The target is a PDZ domain-containing protein from Rhabditida.

Target sequence: MFLIQDGPIISVELERGVRGFGFSIRGGQEFGAMPLFVLRIAEDGPAAIDGRLRVGDQLISINGRDTKGLTHEEAIQLIKQHPTVRLTVRRHKLP

Starting minibinder sequence: SEEEEFFAFGEKEGRSDERAVIVALSWILKYNPRLRRKFRRIIRKARRGEEGAREELRRELRRLGFDEQEVDLAYDYLVKLLEEEEEEEKQ

This is the structural model for those sequences.
């Protein structure tokens, strides 16, 4: 099997640390075919310490808001809006 | 642009890795058949050594949000996928 398969939805709640939540994203509506994905997770940051988030997770919602149609910048602003962030992500299965 | 190269969160401490490229690219190819055909065509031209094919690939990948470091990983993965597809079509 050469293409990914759908995987589970995972809920993650993080508290902002000194340098943010400790993850970055790629994608957004302005890139057309690229949805929002977790791009990097900072070593020893809040996301890494929590342990649930993984590079490659697709962001489905941010603080309850569906990510469909969000630009990259809009998604960043939603993530930064509060001292905590609630994410739901889809973890795709690699072949 | 700055968006394509860096994010505010954990930039110094995090790196793009092979998983970030493979998951994103695999998703795109699964849900975008026309783009999959386009990449297949470009990769075949690049493998034949056609001038400009690698730069065409870089432009298309950058339009999708991949950075310069990720382009080489994406190329290797695309070649692997196309070779596997060609072998399956023979069977």
């Amino acid at each position: 099997m050469f293409l990914i398969q759908d995987g589970p939805i995972i809920s993650v709640e993080l508290e902002r640390g000194v340098r943010g939540f400790g993850f970055s994203i790629r994608g957004g509506q302005e890139f057309g075919a690229m949805p929002l994905f977790v791009l990097r997770i900072a070593e020893d940051g809040p996301a890494a310490i929590d342990g649930r988030l993984r590079v490659g997770d697709q962001l489905i919602s941010i603080n309850g808001r569906d990510t469909k149609g969000l630009t990259h910048e809009e998604a960043i602003q939603l993530i930064k809006q509060h001292p905590t962030v609630r994410l739901t992500v889809r973890r795709h299965k690699l072949p | 642009s700055e968006e394509e190269e860096f994010f505010a969160f954990g930039e110094k401490e995090g790196r793009s890795d092979e998983r970030a490229v493979i998951v994103a690219l695999s998703w795109i190819l699964k849900y975008n058949p026309r783009l999959r055909r386009k990449f297949r065509r470009i990769i075949r031209k690049a493998r034949r050594g056609e001038e400009g094919a690698r730069e065409e690939l870089r432009r298309e990948l950058r339009r999708l949000g991949f950075d310069e470091q990720e382009v080489d990983l994406a190329y290797d993965y695309l070649v692997k996928l196309l070779e596997e597809e060609e072998e399956e079509e023979k069977q």

No experiment stands behind these structures or binding outcomes; all are predictions.

## Mutant 1: positions 7 and 32

With F to E at position 7 and N to L at position 32, predicted binding ranks far below the starting sequence, which remains the working design. Binder F7 rests against target S24, while binder N32 only grazes target A33. The mutant has no reliable pose, so neither edit can be singled out.

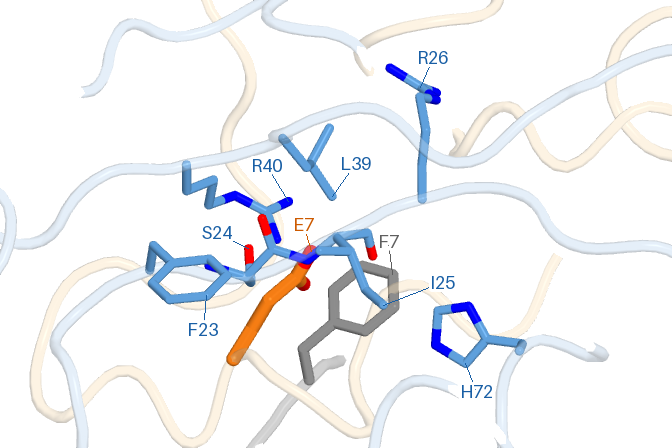
F to E at position 7, overlaid on the earlier pose, with the old side chain gray, the new one orange and target residues including S24 blue. These views use one predicted model apiece and draw its polar contacts as dashes; only those that persist from model to model count as bonds in the text.

## Mutant 2: position 30

Checked in silico, K to R at position 30 looks like a major downgrade. In the first helix, binder K30 lies against target L3 and I4 and hydrogen bonds to the I4 backbone. Arginine keeps the charge yet yields no dependable pose, suggesting that its bulkier tip fits poorly here.

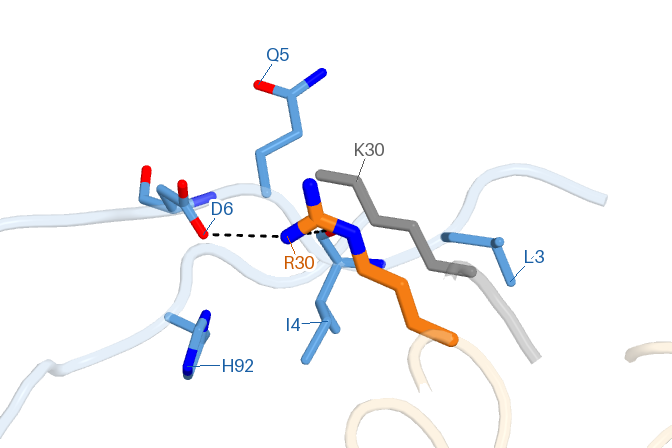
K to R at position 30, beside target L3, I4 and D6.

## Mutant 3: positions 7, 15, 17 and 70

Under F to M at position 7, R to E at 15, D to E at 17 and E to S at 70, predicted affinity falls steeply. No trustworthy complex emerges. Serine cannot keep binder E70's salt bridge to target R26, which may contribute, but the other edits also alter residues that touch the target.

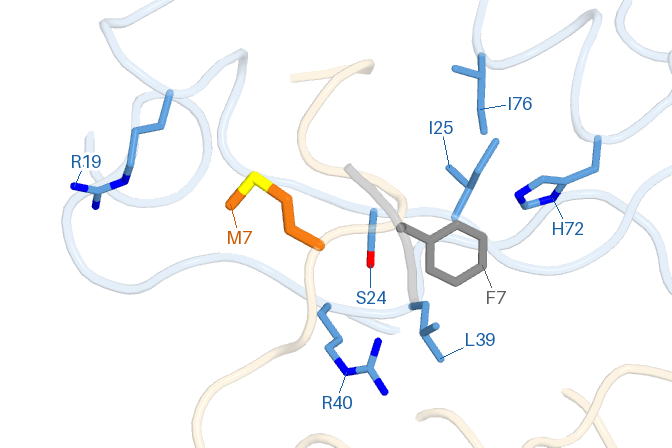
F to M at position 7, overlaid on the earlier pose near target S24 and I25.

## Mutant 4: positions 5 and 8

The mutant with E to M at position 5 and A to L at position 8 is predicted to bind worse than the working design. Binder M5 skims target R19 through G22, and position 8 still makes no lasting contact. Binder A20 gains contact with target L39, so the contacts leave the decline unexplained.

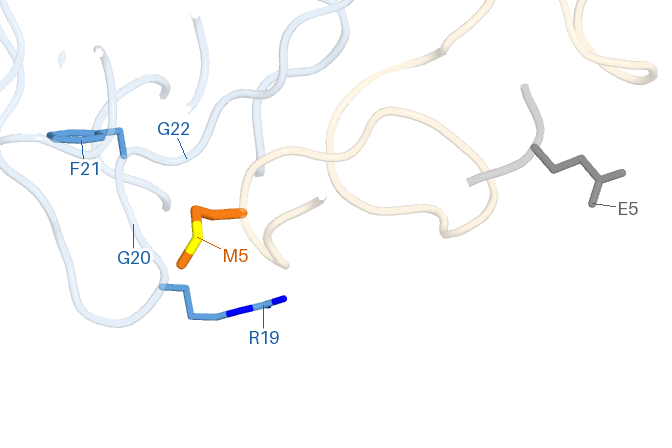
E to M at position 5 near target R19 through G22, with the old binder overlaid on the new pose.

## Mutant 5: positions 3, 16, 24 and 28

With E to G at position 3, S to G at 16, A to M at 24 and I to V at 28, computed binding comes out stronger. All four edits enter the working design.

In the first helix, binder M24 keeps alanine's contacts with target M34 and F37 and also reaches R26, while the smaller binder V28 keeps target M34 but loses A33. Binder G16 gives up serine's hydrogen bond to target R40, and binder G3 brushes target I76. Methionine's long, flexible side chain plausibly covers the hydrophobic patch better, though the pose shifts and no edit is isolated.

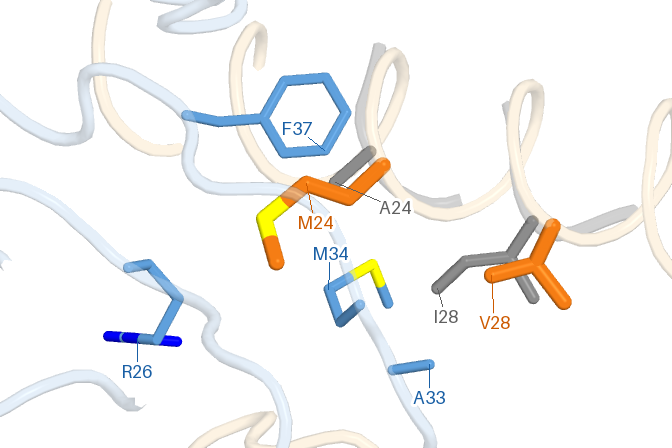
A to M at position 24 and I to V at position 28, with target R26, A33, M34 and F37.

## Mutant 6: positions 2, 17, 26 and 31

With E to Q at position 2, D to E at 17, S to A at 26 and Y to L at 31, the binder is expected to rank far below the working design. Beforehand, binder D17 forms a salt bridge with target R40, and binder S26 sits against target I4. Disturbing either could matter, but the mutant cannot be placed reliably.

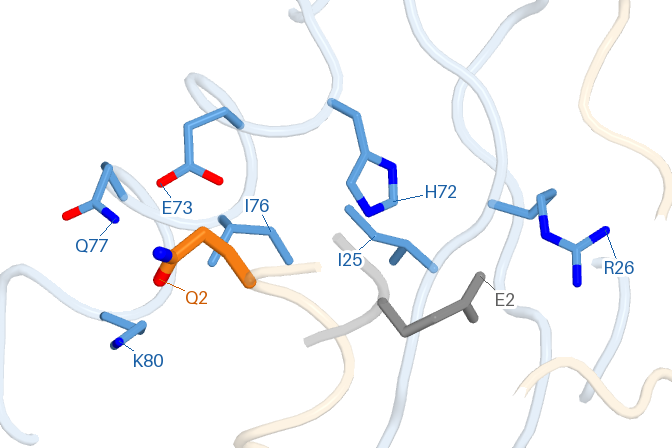
E to Q at position 2, overlaid on the earlier pose near target H72, E73 and I76.

## Mutant 7: position 15

Checked in silico, R to P at position 15 looks like an upgrade, and it is carried forward. Binder R15 has no stable contact, whereas the P15 backbone hydrogen bonds to target R40. Hydrogen bonds also appear from the binder's G14 backbone to target R26 and from binder Y31 to target D6. Proline may hold the loop in a useful shape, and removing a positive charge near the target's arginines may also help.

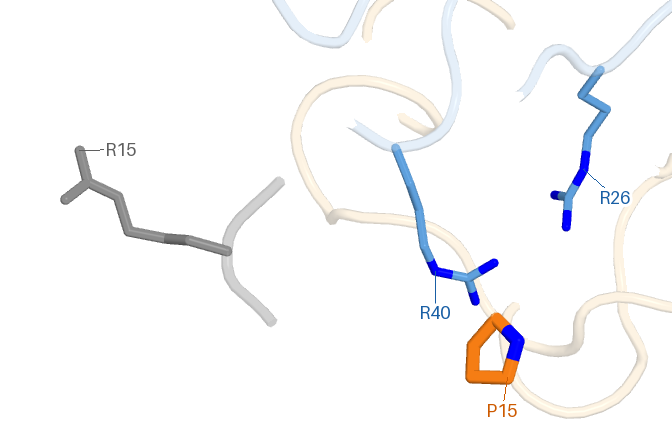
R to P at position 15 near target R26 and R40, with the old binder overlaid on the new pose.

## Mutant 8: position 39

Under F to I at position 39, modelled affinity moves downward. Neither side chain makes lasting target contact from this spot in the second helix. Elsewhere, binder E5 loses a backbone hydrogen bond to target R19, while binder G65 gains one to target R26. The effect is probably indirect, perhaps through the binder's own packing.

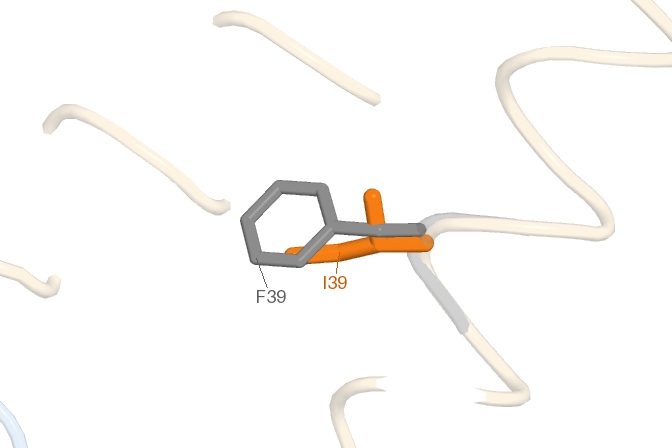
F to I at position 39, with no target residue near enough to draw.

## Mutant 9: positions 3, 5, 64 and 70

The mutant with G to S at position 3, E to D at 5, L to I at 64 and E to F at 70 is predicted to bind far worse. Binder positions 3 and 5 lose backbone hydrogen bonds to target G20 and R19, and position 64 loosens against target M34. Binder F70 cannot form a salt bridge with target R26, although binder D67 takes over that pairing. The pose shifts and binder P15 releases target R40, so the cost may be widely shared.

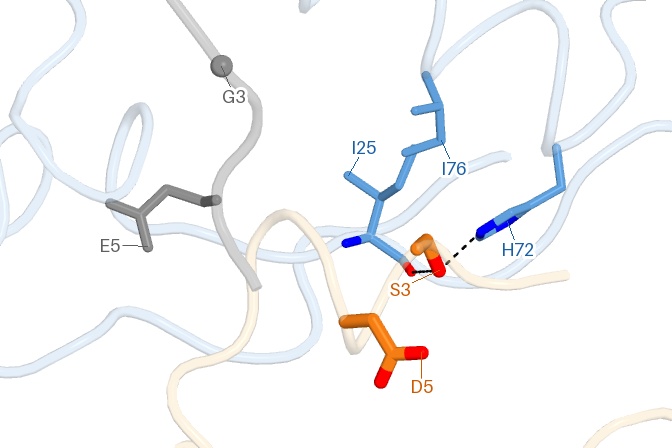
E to D at position 5 and G to S at position 3 near target I25, H72 and I76, with the old binder overlaid on the new pose.

## Mutant 10: positions 36 and 66

With R to L at position 36 and F to E at position 66, computed binding comes out much weaker. Binder R36 only brushes target F2, whereas binder F66 leans on target M34. A carboxylate would suit that nonpolar neighbor poorly, but with no credible pose and the edits paired, this remains an inference.

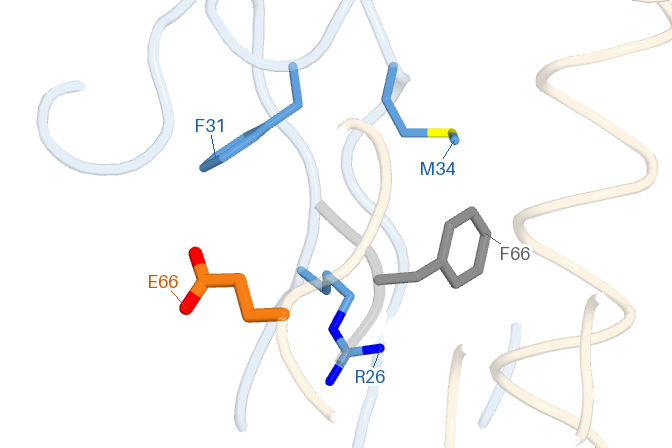
F to E at position 66, overlaid on the earlier pose near target R26, F31 and M34.

## Mutant 11: position 2

With E to V at position 2, predicted binding ranks alongside the working design, which stays unchanged. Binder E2 skims the target loop from R16 to G20, and valine finds no steady partner. Binder E5 also loses its backbone hydrogen bond to target R19, suggesting that these contacts contribute little.

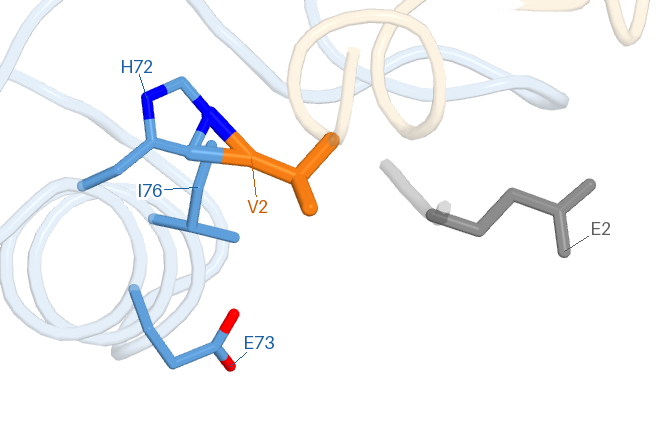
E to V at position 2 near target H72, E73 and I76, with the old binder overlaid on the new pose.

## Mutant 12: positions 7 and 40

Checked in silico, F to L at position 7 with R to M at position 40 looks like an upgrade. Both edits join the working design.

Binder F7 lies against target S24, R40 and A42, while L7 merely grazes target F23. Binder position 40 has no lasting contact before or after. The gains appear elsewhere: binder M24 reaches target L39, and binder W27 settles against target Q58 and hydrogen bonds to it, even as contacts with target R19 and V55 are lost. The first helix may be seating better, through either edit or both.

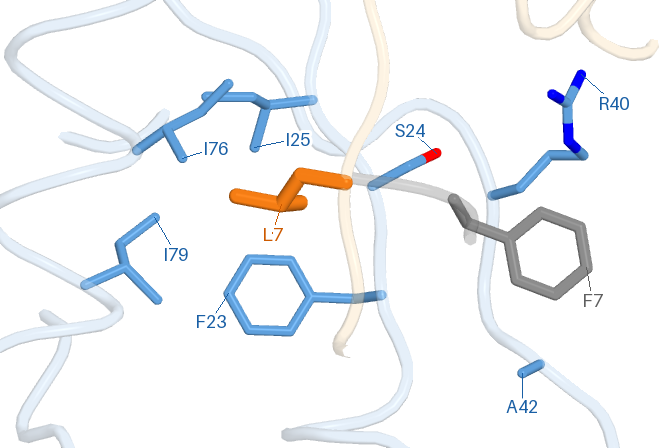
F to L at position 7, with target F23, S24, R40 and A42.

## Mutant 13: positions 19 and 67

Under R to E at position 19 and D to T at position 67, expected affinity hardly moves, and neither edit is kept. Binder E19 rests more fully on target L94 than arginine does, and position 67 stays at the fringe of target R26. Tolerance of a charge reversal suggests that position 19 needs no particular charge.

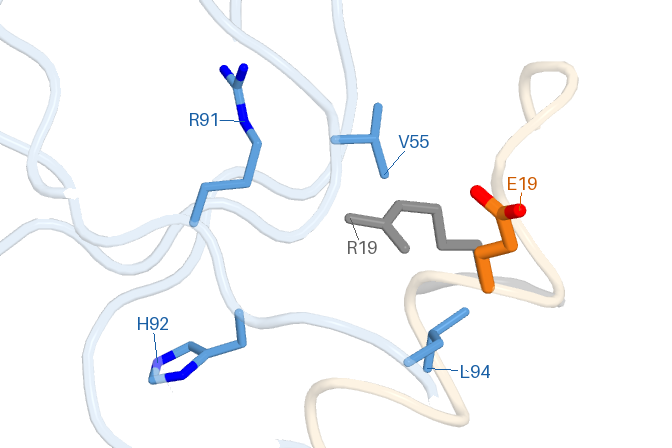
R to E at position 19, with target V55, R91, H92 and L94.

## Mutant 14: positions 13 and 84

The mutant with E to V at position 13 and E to R at position 84 is predicted to bind worse. Position 13 remains marginal, near target L39. In the fourth helix, binder E84 hydrogen bonds to the backbone of target M1 and F2, whereas R84 simply lies against target F2. Losing glutamate's hydrogen bond acceptors is a plausible cause, though it is not tested alone.

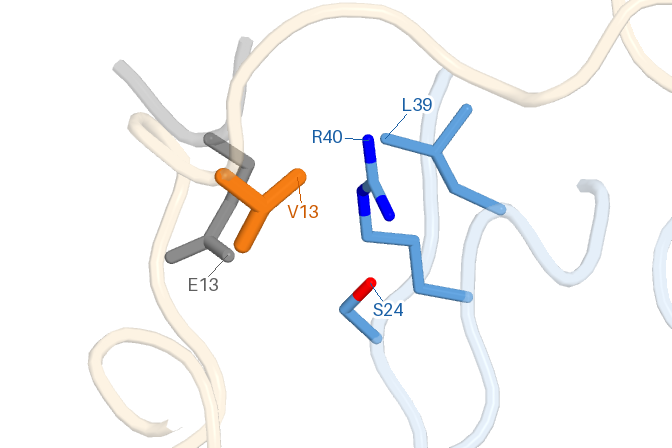
E to V at position 13, with target S24, L39 and R40.

## Mutant 15: position 27

With W to L at position 27, modelled binding comes out far weaker than for the working design. Binder W27 spans target I4, P35, F37, Q58 and H92, hydrogen bonding to Q58 and H92. Leucine reaches only I4 and H92 and forms neither bond, and binder M24, S26 and L81 lose contacts too. This lone edit suggests that the site needs a broad ring with some polar character.

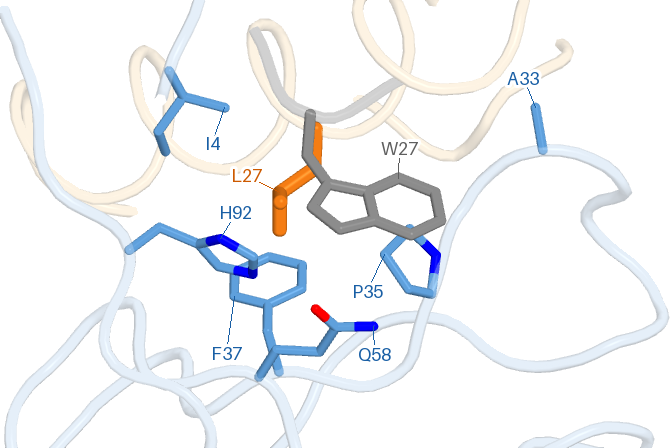
W to L at position 27, with target I4, P35, F37, Q58 and H92.

## Mutant 16: positions 6, 10, 15 and 22

With F to L at position 6, G to W at 10, P to W at 15 and I to L at 22, predicted binding ranks far below the working design. Binder W15 touches target R40 but lacks proline's backbone hydrogen bond, and binder L22 draws back from target L94. Positions 6 and 10 make faint contact at most. Replacing glycine and proline with bulky tryptophans may distort the loop.

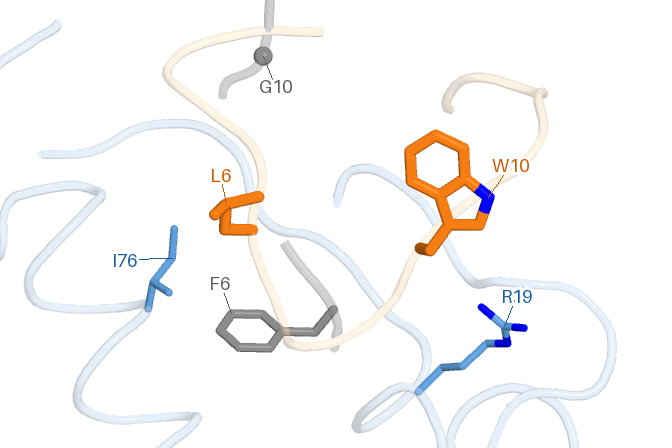
F to L at position 6 and G to W at position 10 near target R19 and I76, with the old binder overlaid on the new pose.

## Mutant 17: positions 6, 16, 28 and 70

Checked in silico, F to N at position 6, G to P at 16, V to T at 28 and E to Q at 70 together look like a severe downgrade. Threonine adds a hydroxyl where binder V28 meets nonpolar target A33 and M34, and glutamine removes the charge that pairs with target R26. Either could hurt, but no reliable pose is available to show it.

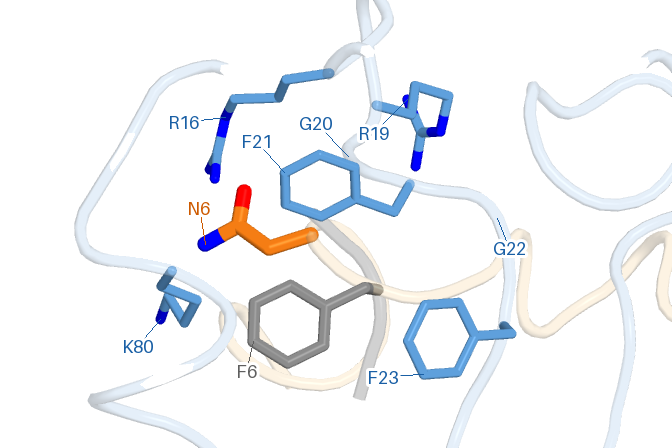
F to N at position 6, with target R19 through F23 and K80.

## Mutant 18: positions 6, 8, 13 and 27

Under F to E at position 6, A to N at 8, E to D at 13 and W to Y at 27, predicted affinity stays about level, and the working design stands. The edited loop residues touch the target only lightly. Binder Y27 retains target I4, P35, F37 and H92, though without tryptophan's hydrogen bonds. An aromatic ring seems to preserve coverage that leucine cannot. However, the pose shifts, and new hydrogen bonds from binder R19 to the backbone of target V55 and H92 may compensate.

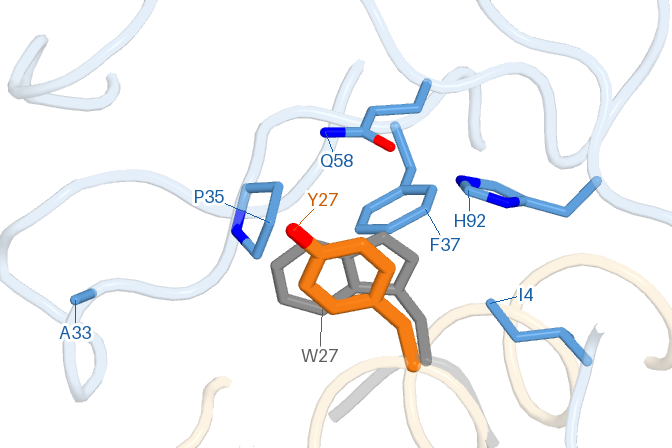
W to Y at position 27, with target I4, P35, F37, Q58 and H92.

## Mutant 19: positions 5, 28, 63 and 66

The mutant with E to M at position 5, V to T at 28, R to F at 63 and F to V at 66 is predicted to bind far worse. Binder V28 and F66 both rest on target M34, so making one polar and the other smaller may uncover that patch. With no dependable pose, the cause stays open.

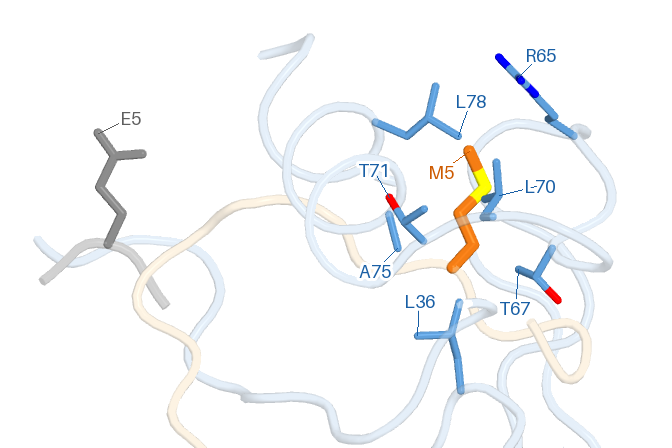
E to M at position 5, overlaid on the earlier pose near target L70, T71 and A75.

## The final design and what the predictions favor

Mutant 12 is the best design overall, with a confidently modelled interface and far better predicted binding than the start. It combines the edits of mutants 5, 7 and 12.

Final sequence: SEGEEFLAFGEKEGPGDERAVIVMLSWVLKYNPRLRRKFMRIIRKARRGEEGAREELRRELRRLGFDEQEVDLAYDYLVKLLEEEEEEEKQ

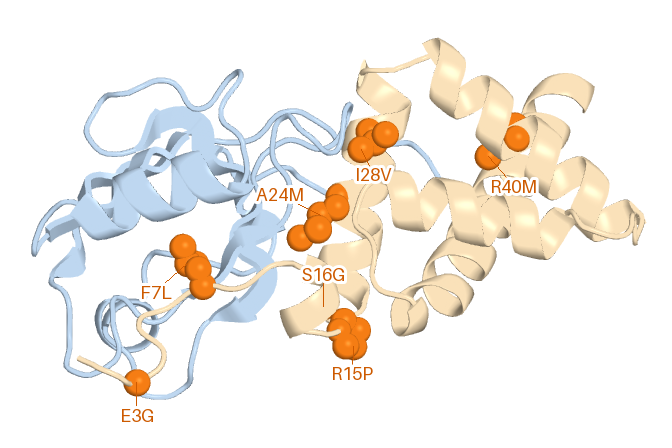
The whole final complex, with the target pale blue, the binder pale orange and side chains that differ from the start as orange spheres.

The predictions favor an interface carried by the binder's first helix. Position 27 suits a large aromatic residue across target I4, P35, F37 and H92, with tryptophan also reaching Q58. Position 30 favors lysine beside the target's I4 backbone. On evidence from combined edits, nonpolar binder M24, V28 and F66 suit the patch around target M34, while binder I22 and V23 cover target L94 in the model.

Around this core, the predictions favor proline at 15 for a backbone hydrogen bond to target R40. Less certainly, they favor glutamate at 70 to pair with target R26 and at 84 to meet the backbone of target M1 and F2. They argue most directly against leucine at 27, arginine at 30 and isoleucine at 39, and more tentatively against placing polar side chains on target M34 or giving up either glutamate.